User: What is the target, and where does the binder sit?

Expert: It is a DUF86 domain-containing protein from Micrococcales, possibly a single domain of it. The binder, a nanobody, sits on a mostly helical surface that includes a short loop. Every structure and binding effect discussed here is computed, not measured.

User: These are the starting sequences, numbered sequentially rather than by an antibody scheme.

Target: MSEDRSSPSEVVEALRRALAQCQHITGVGQSRFMSEDLDGQVLRLAGERLIITVQAALDDLSMPFLDANADLPFHLVRGMRNRLAHGYDDIDPAIVWATLAGRLPDFIVEVTRRLEVQS

Nanobody: QVQLVESGGGLVQAGGSLRLSCGASGTILEILLWGWYRQASGKQRELVASITFDGTTKYADSVKGRFTISRDNAKNTVYLQMNSLKPEDTAVYYCKAYIISRDELNPYWGQGTQVTVSS

Folding the sequences together gives this model.
């Protein structure tokens, strides 16, 4: 029972940690993130891992919450996570960057806001 | 069940222009990246241009300044405006898209359209 699902406040905290990590990764700039050396490879792996971590937190959200907030792009994170889980090809780094630099931070802020208002 | 269909290819004299289009149909939640590739007879397929959902573009050096990629999200369509065409631009042009269809992000390819540039 206690390990079946994180509470809404635990989801908020996980999402806030992920937001901070996202901002740290994108803070290096797009050129550094895209570089073909080992530093760039590590940054892209970290970004992909962060997407997986965010989806894991979202998996603890209730179905009523998801249904009521279907206007938010949950499909973006889930679609990317599922592609990463199947593992045949890397996701194009340009997609990962655009997600981390814009769409994912905005999404996290709005999900967090809605969870705090509705709790 | 997602399909990409290219159009706009044909025969043109050197120095001329063509505009290629590629439309996506089927169950589409979001298109995260469009790409145009080309394959000349006896050569490997190469990236020509790409555009991400945040609007960021990338071009092969051989077409930079002559070709322009753009997208119309309302129509699920990507365009390639090709100006100052050269005989070496002769190839089959393919569109590619990374699309979230249901719950997964996948790449899709069109069938190709022939572009022939005569001297």
């Amino acid at each position: 029972m206690s390990e079946d699902r994180s509470s809404p406040s635990e989801v908020v905290e996980a999402l806030r940690r992920a937001l901070a990590q996202c901002q740290h990764i994108t803070g290096v700039g797009q050129s550094r993130f895209m570089s073909e050396d080992l530093d760039g490879q590590v940054l892209r792996l970290a970004g992909e891992r962060l997407i997986i971590t965010v989806q894991a937190a979202l998996d603890d959200l209730s179905m009523p919450f998801l249904d009521a907030n279907a206007d938010l792009p949950f499909h973006l994170v889930r679609g990317m996570r599922n592609r990463l889980a199947h593992g045949y090809d890397d996701i194009d780094p340009a997609i990962v960057w655009a997600t981390l630099a814009g769409r994912l931070p905005d999404f996290i802020v709005e999900v967090t806001r809605r969870l705090e208002v509705q709790s | 069940q997602v399909q990409l269909v290219e159009s706009g290819g044909g025969l043109v004299q050197a120095g001329g222009s063509l505009r290629l289009s590629c439309g996506a149909s089927g169950t589409i939640l979001e298109i995260l990246l469009w790409g145009w590739y080309r394959q000349a007879s006896g050569k490997q397929r190469e990236l020509v241009a790409s555009i991400t959902f945040d609007g960021t573009t990338k071009y092969a050096d051989s077409v930079k300044g002559r070709f322009t990629i753009s997208r119309d999200n309302a129509k699920n369509t990507v365009y390639l405006q090709m100006n100052s065409l050269k005989p070496e631009d002769t190839a089959v042009y393919y569109c590619k898209a990374y699309i979230i269809s249901r719950d997964e992000l996948n790449p899709y390819w069109g069938q190709g359209t022939q572009v022939t540039v005569s001297s």

With this design as the reference, what do L33F and L105R do together?

Expert: The predicted effect is strongly negative. In the reference, CDR1 Leu33 touches target Asp92 and Ile95, while CDR3 Leu105 meets target Ile91 and forms a backbone hydrogen bond with target Gly79. The variant has no reliable pose, and either swap could be responsible.

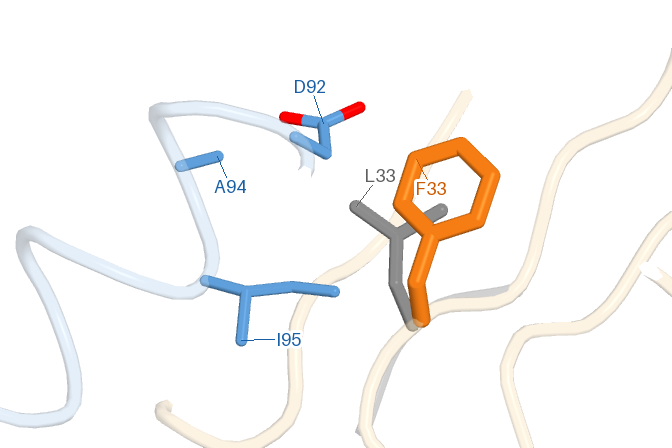
L33F overlaid on the reference pose near target Asp92 and Ile95, with the old side chain gray, the new one orange and target residues blue. The close-ups each come from a single predicted structure, whose polar contacts are dashed; the text goes by what most predictions agree on, which may be fewer bonds.

User: What about L29Y with D103S?

Expert: This pair is predicted to weaken binding greatly. CDR1 Leu29 normally rests against target His75, and CDR3 Asp103 makes a backbone hydrogen bond with target Asn82. The variant's placement is uncertain, so its contacts are unknown.

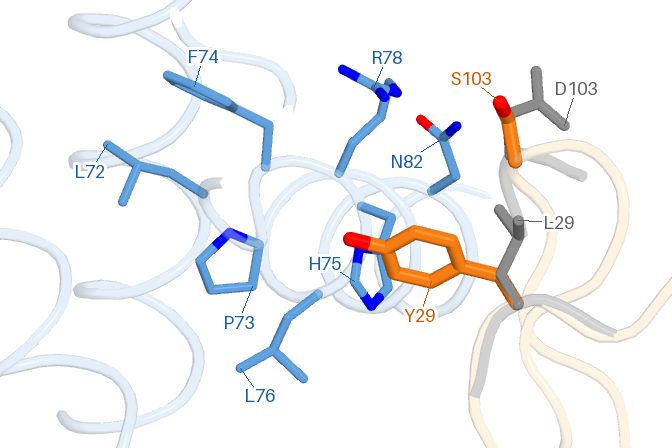
D103S and L29Y overlaid on the reference pose near target His75, Arg78 and Asn82.

User: And L32Y with T56N?

Expert: Predicted binding weakens sharply, leaving no dependable pose. CDR1 Leu32 lies against target Leu76 and Ile95, whereas CDR2 Thr56 has no stable contact. That casts suspicion on the tyrosine without isolating it.

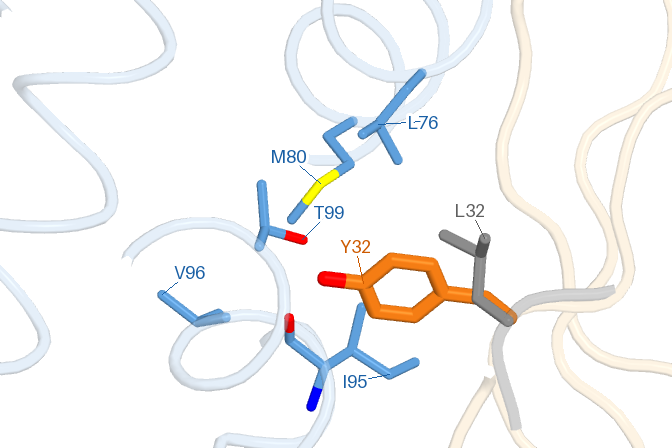
L32Y overlaid on the reference pose near target Leu76 and Ile95.

User: How does E30Y fare?

Expert: Its predicted effect is very negative. CDR1 Glu30 hydrogen-bonds to target His75 and forms a salt bridge with target Arg103. Tyrosine lacks the charge for that bridge, which may be why the variant finds no clear position.

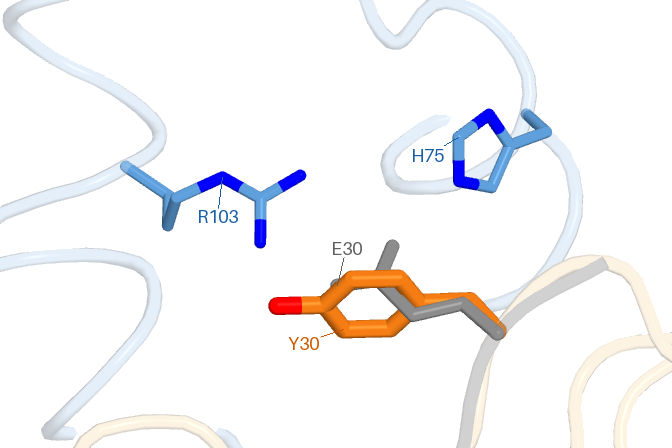
E30Y overlaid on the reference pose near target His75 and Arg103.

User: What happens with D54A and D103G?

Expert: They are predicted to weaken binding severely. CDR2 Asp54 touches target Ala98 in the reference, and glycine replacing Asp103 could loosen CDR3 beside target Asn82. No trustworthy pose emerges, and the two effects cannot be separated.

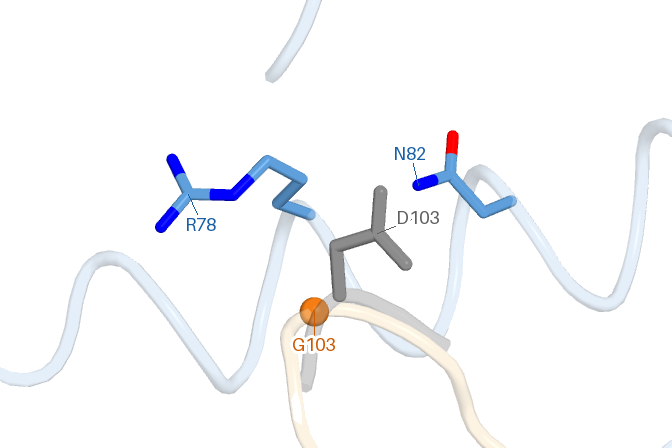
D103G overlaid on the reference pose near target Arg78 and Asn82.

User: And D103T?

Expert: The predicted effect is strongly negative, again without a settled pose. Threonine retains the backbone that bonds to target Asn82, so the aspartate side chain probably matters too, perhaps through loop shape or attraction to nearby target Arg78.

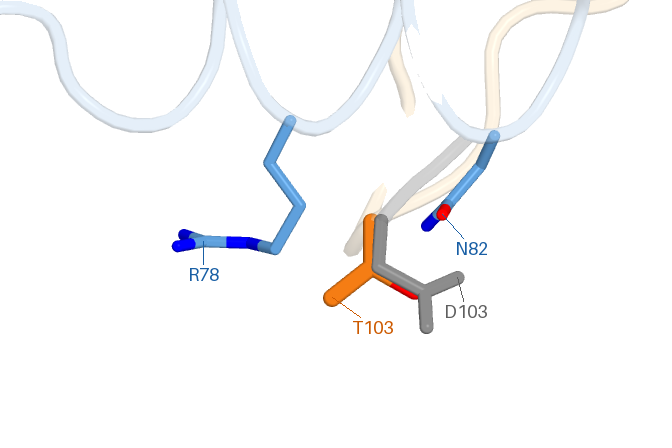
D103T overlaid on the reference pose near target Arg78 and Asn82.

User: What does F53I do?

Expert: It is predicted to weaken binding substantially. The ring of CDR2 Phe53 lies against target Ile95, Ala98 and Arg103. Isoleucine is also hydrophobic, yet the variant cannot be placed reliably, so the cause is unclear.

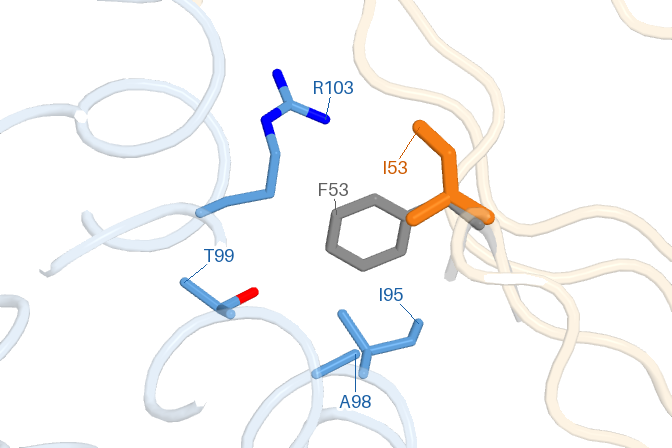
F53I overlaid on the reference pose near target Ile95, Ala98 and Arg103.

User: How about E30D with T52L?

Expert: The predicted effect is positive, and this variant becomes the reference. Binder Asp30, though shorter, keeps both bonds to target His75 and Arg103. CDR2 Thr52 touches target Ala94, and leucine also reaches target Ile95, plausibly improving hydrophobic packing. Binder Tyr98 gains contact with target Asp92, while binder Asp54 leaves target Ala98. Neither swap can take sole credit.

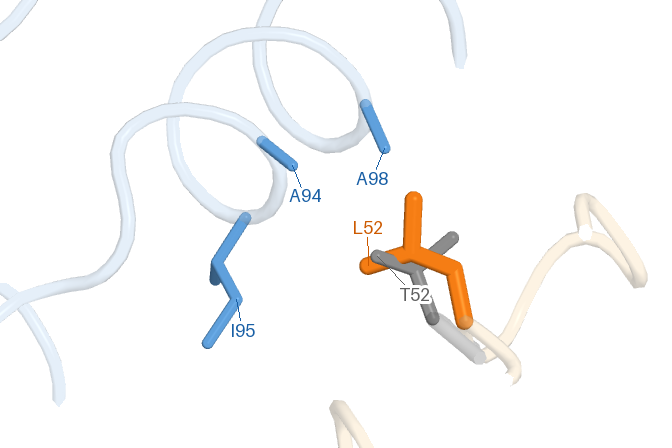
T52L beside target Ala94, Ile95 and Ala98.

User: What follows from L29R with N106Q?

Expert: Together they are predicted to weaken binding greatly. Binder residue 29 still touches target His75, and CDR3 Gln106 hydrogen-bonds to target Arg83 as asparagine does. However, binder Glu104 loses its packing against target Asn82 and Arg83. The longer glutamine may shift the loop, or the added positive charge may suit this arginine-rich site poorly.

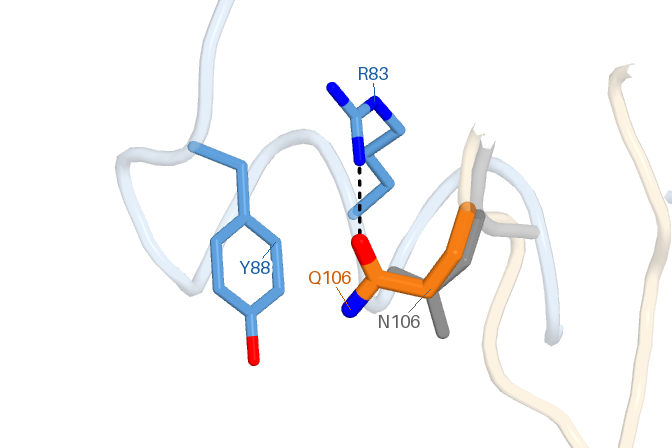
N106Q beside target Arg83 and Tyr88.

User: And E104N?

Expert: The predicted effect is negative. CDR3 Glu104 lies against target Asn82 and Arg83 and hydrogen-bonds to target His86. The shorter, neutral asparagine only grazes target Gly79 and Asn82. Binder Leu105 picks up target Arg83 but loses its backbone bond to Gly79, suggesting that glutamate helps seat the loop.

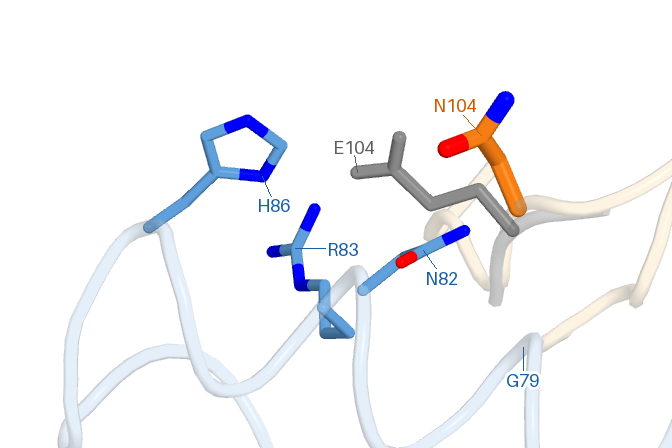
E104N beside target Gly79, Asn82, Arg83 and His86.

User: What about L29M?

Expert: It is predicted to weaken binding, although methionine touches target His75 just as leucine does. Binder Leu105 gains target Met80, but binder Tyr98 loses a hydrogen bond to the backbone of target Asp90, and binder Glu104 leaves target Arg83. The local contact doesn't explain the result.

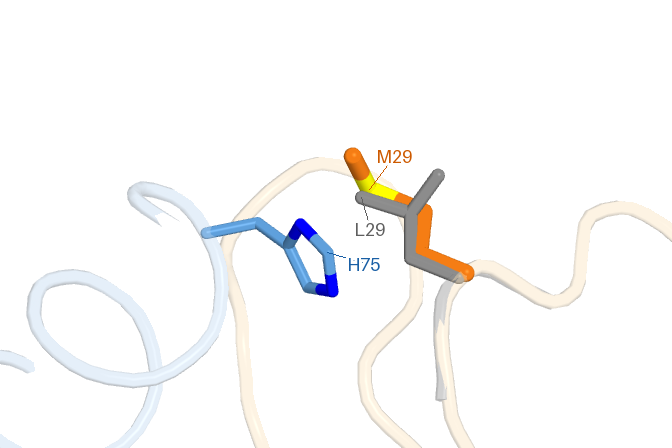
L29M beside target His75.

User: How does L33K fare?

Expert: This swap is predicted to strengthen binding and joins the reference. Lysine keeps leucine's contacts with target Asp92 and Ile95 and adds a salt bridge to Asp92, the likely benefit. Binder Asp30, Phe53 and Ile100 gain packing against target His75, Thr99 and Gly79 respectively, though binder Tyr98 loses its bond to target Asp90.

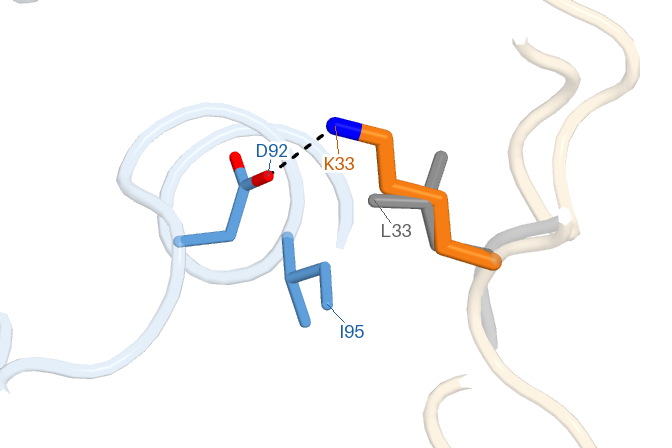
L33K beside target Asp92 and Ile95.

User: And D30W?

Expert: Here the predicted effect is negative. Tryptophan touches target Pro73 and Arg103 but gives up aspartate's salt bridge and its hydrogen bond to target His75. Binder Leu52, Ile100 and Glu104 also lose packing. Together with E30Y, this suggests that a ring cannot replace the acid.

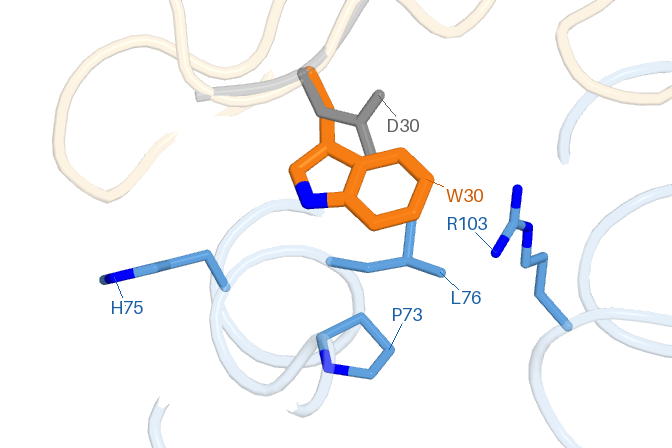
D30W beside target Pro73, His75 and Arg103.

User: What does F53T do?

Expert: The predicted effect is about neutral, and the reference stays. Binder Phe53 now covers target Ala98, Thr99 and Arg103, while threonine merely brushes Arg103, and binder Leu52 loses target Ile95. The ring therefore seems dispensable here. The contacts don't explain the contrast with F53I, which comes from an earlier reference.

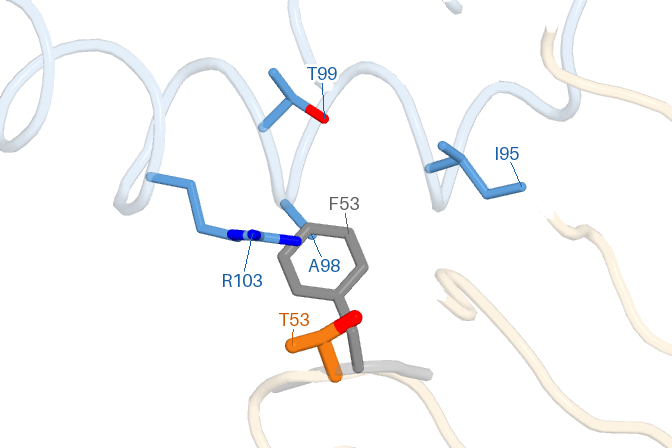
F53T beside target Ala98, Thr99 and Arg103.

User: What about Y98W?

Expert: It is predicted to strengthen binding, making this variant the reference. CDR3 Tyr98 touches target Ile95, whereas tryptophan spans target Arg83, Ile91, Asp92 and Ile95. The larger ring probably fills the space between the target's helices and loop more fully.

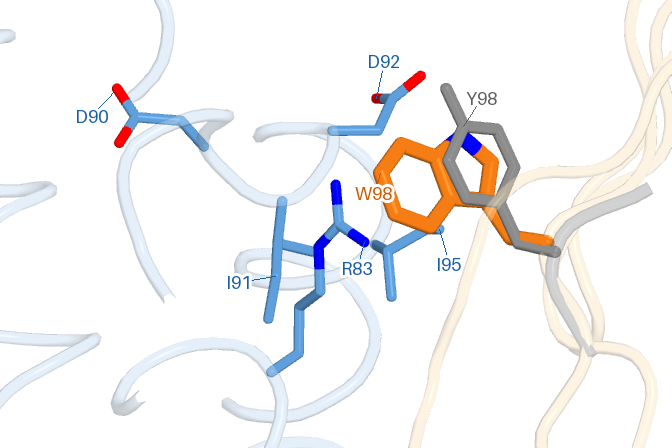
Y98W beside target Arg83, Ile91, Asp92 and Ile95.

User: And K33N?

Expert: Predicted binding weakens. Asparagine still touches target Ile95, but offers target Asp92 a hydrogen bond in place of the salt bridge, which suggests that the charge matters. Binder Trp98 trades target Asp92 for Asp90, and binder Ile100 and Glu104 lose some packing.

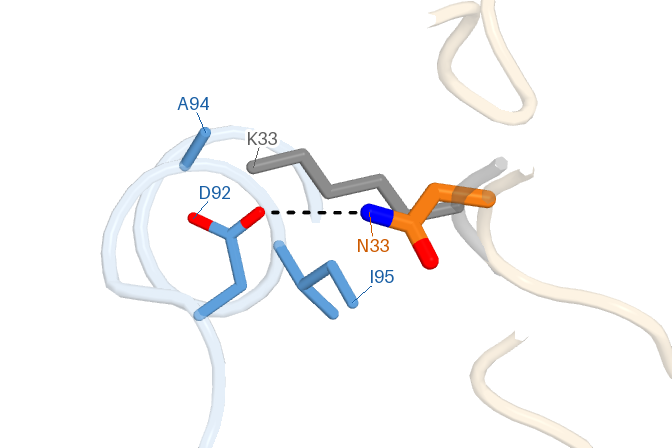
K33N beside target Asp92 and Ile95.

User: What does L32Y do on its own?

Expert: The predicted effect is strongly negative. Tyrosine keeps leucine's contacts with target Leu76 and Ile95, reaches target Met80 and hydrogen-bonds to the Leu76 backbone. Yet binder Asp30 loses its bond to target His75, and binder Leu52 leaves target Ile95. The ring may be too bulky, displacing its neighbours, which also fits the variant pairing it with T56N.

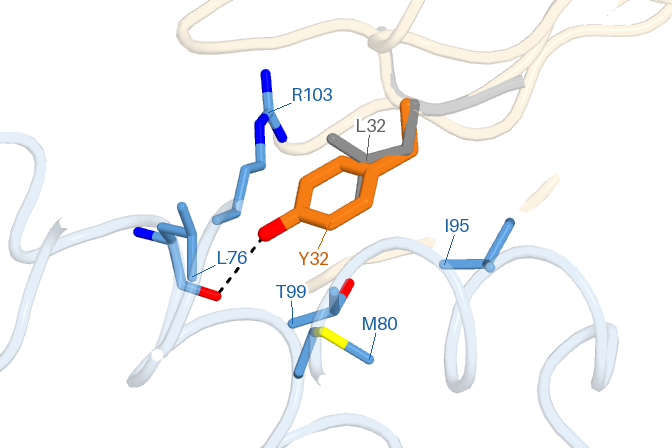
L32Y beside target Leu76, Met80 and Ile95.

User: Which design is best overall?

Expert: The one carrying E30D, L33K, T52L and Y98W. It has a confidently modelled interface and is predicted to bind much more strongly than the start.

Its sequence is: QVQLVESGGGLVQAGGSLRLSCGASGTILDILKWGWYRQASGKQRELVASILFDGTTKYADSVKGRFTISRDNAKNTVYLQMNSLKPEDTAVYYCKAWIISRDELNPYWGQGTQVTVSS

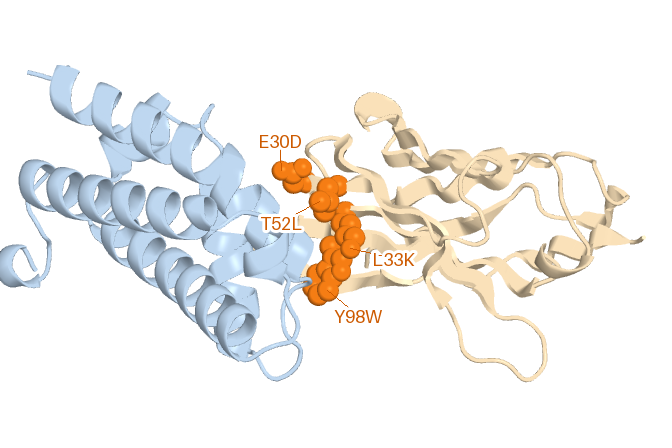
The final complex, with the target pale blue, the binder pale orange and side chains changed from the start as orange spheres.

User: So what does this target want from a binder?

Expert: The predictions favor hydrophobic packing around target Ile95, flanked by matched charges. On the binder, that means leucine at 32, tryptophan at 98 and probably leucine at 52, with an acid at 30 for target His75 and Arg103 and lysine at 33 for target Asp92. They also favor keeping binder Leu29, Asp103 and Glu104, with Leu105 and Asn106 completing the CDR3 contact along target Gly79 to His86.

They disfavor large rings at binder positions 30 and 32, methionine at 29, and losing the charge of Lys33, Asp103 or Glu104. Binder position 53 remains ambiguous, so phenylalanine is the cautious choice. An added contact can still accompany weaker predicted binding when neighbouring residues lose theirs.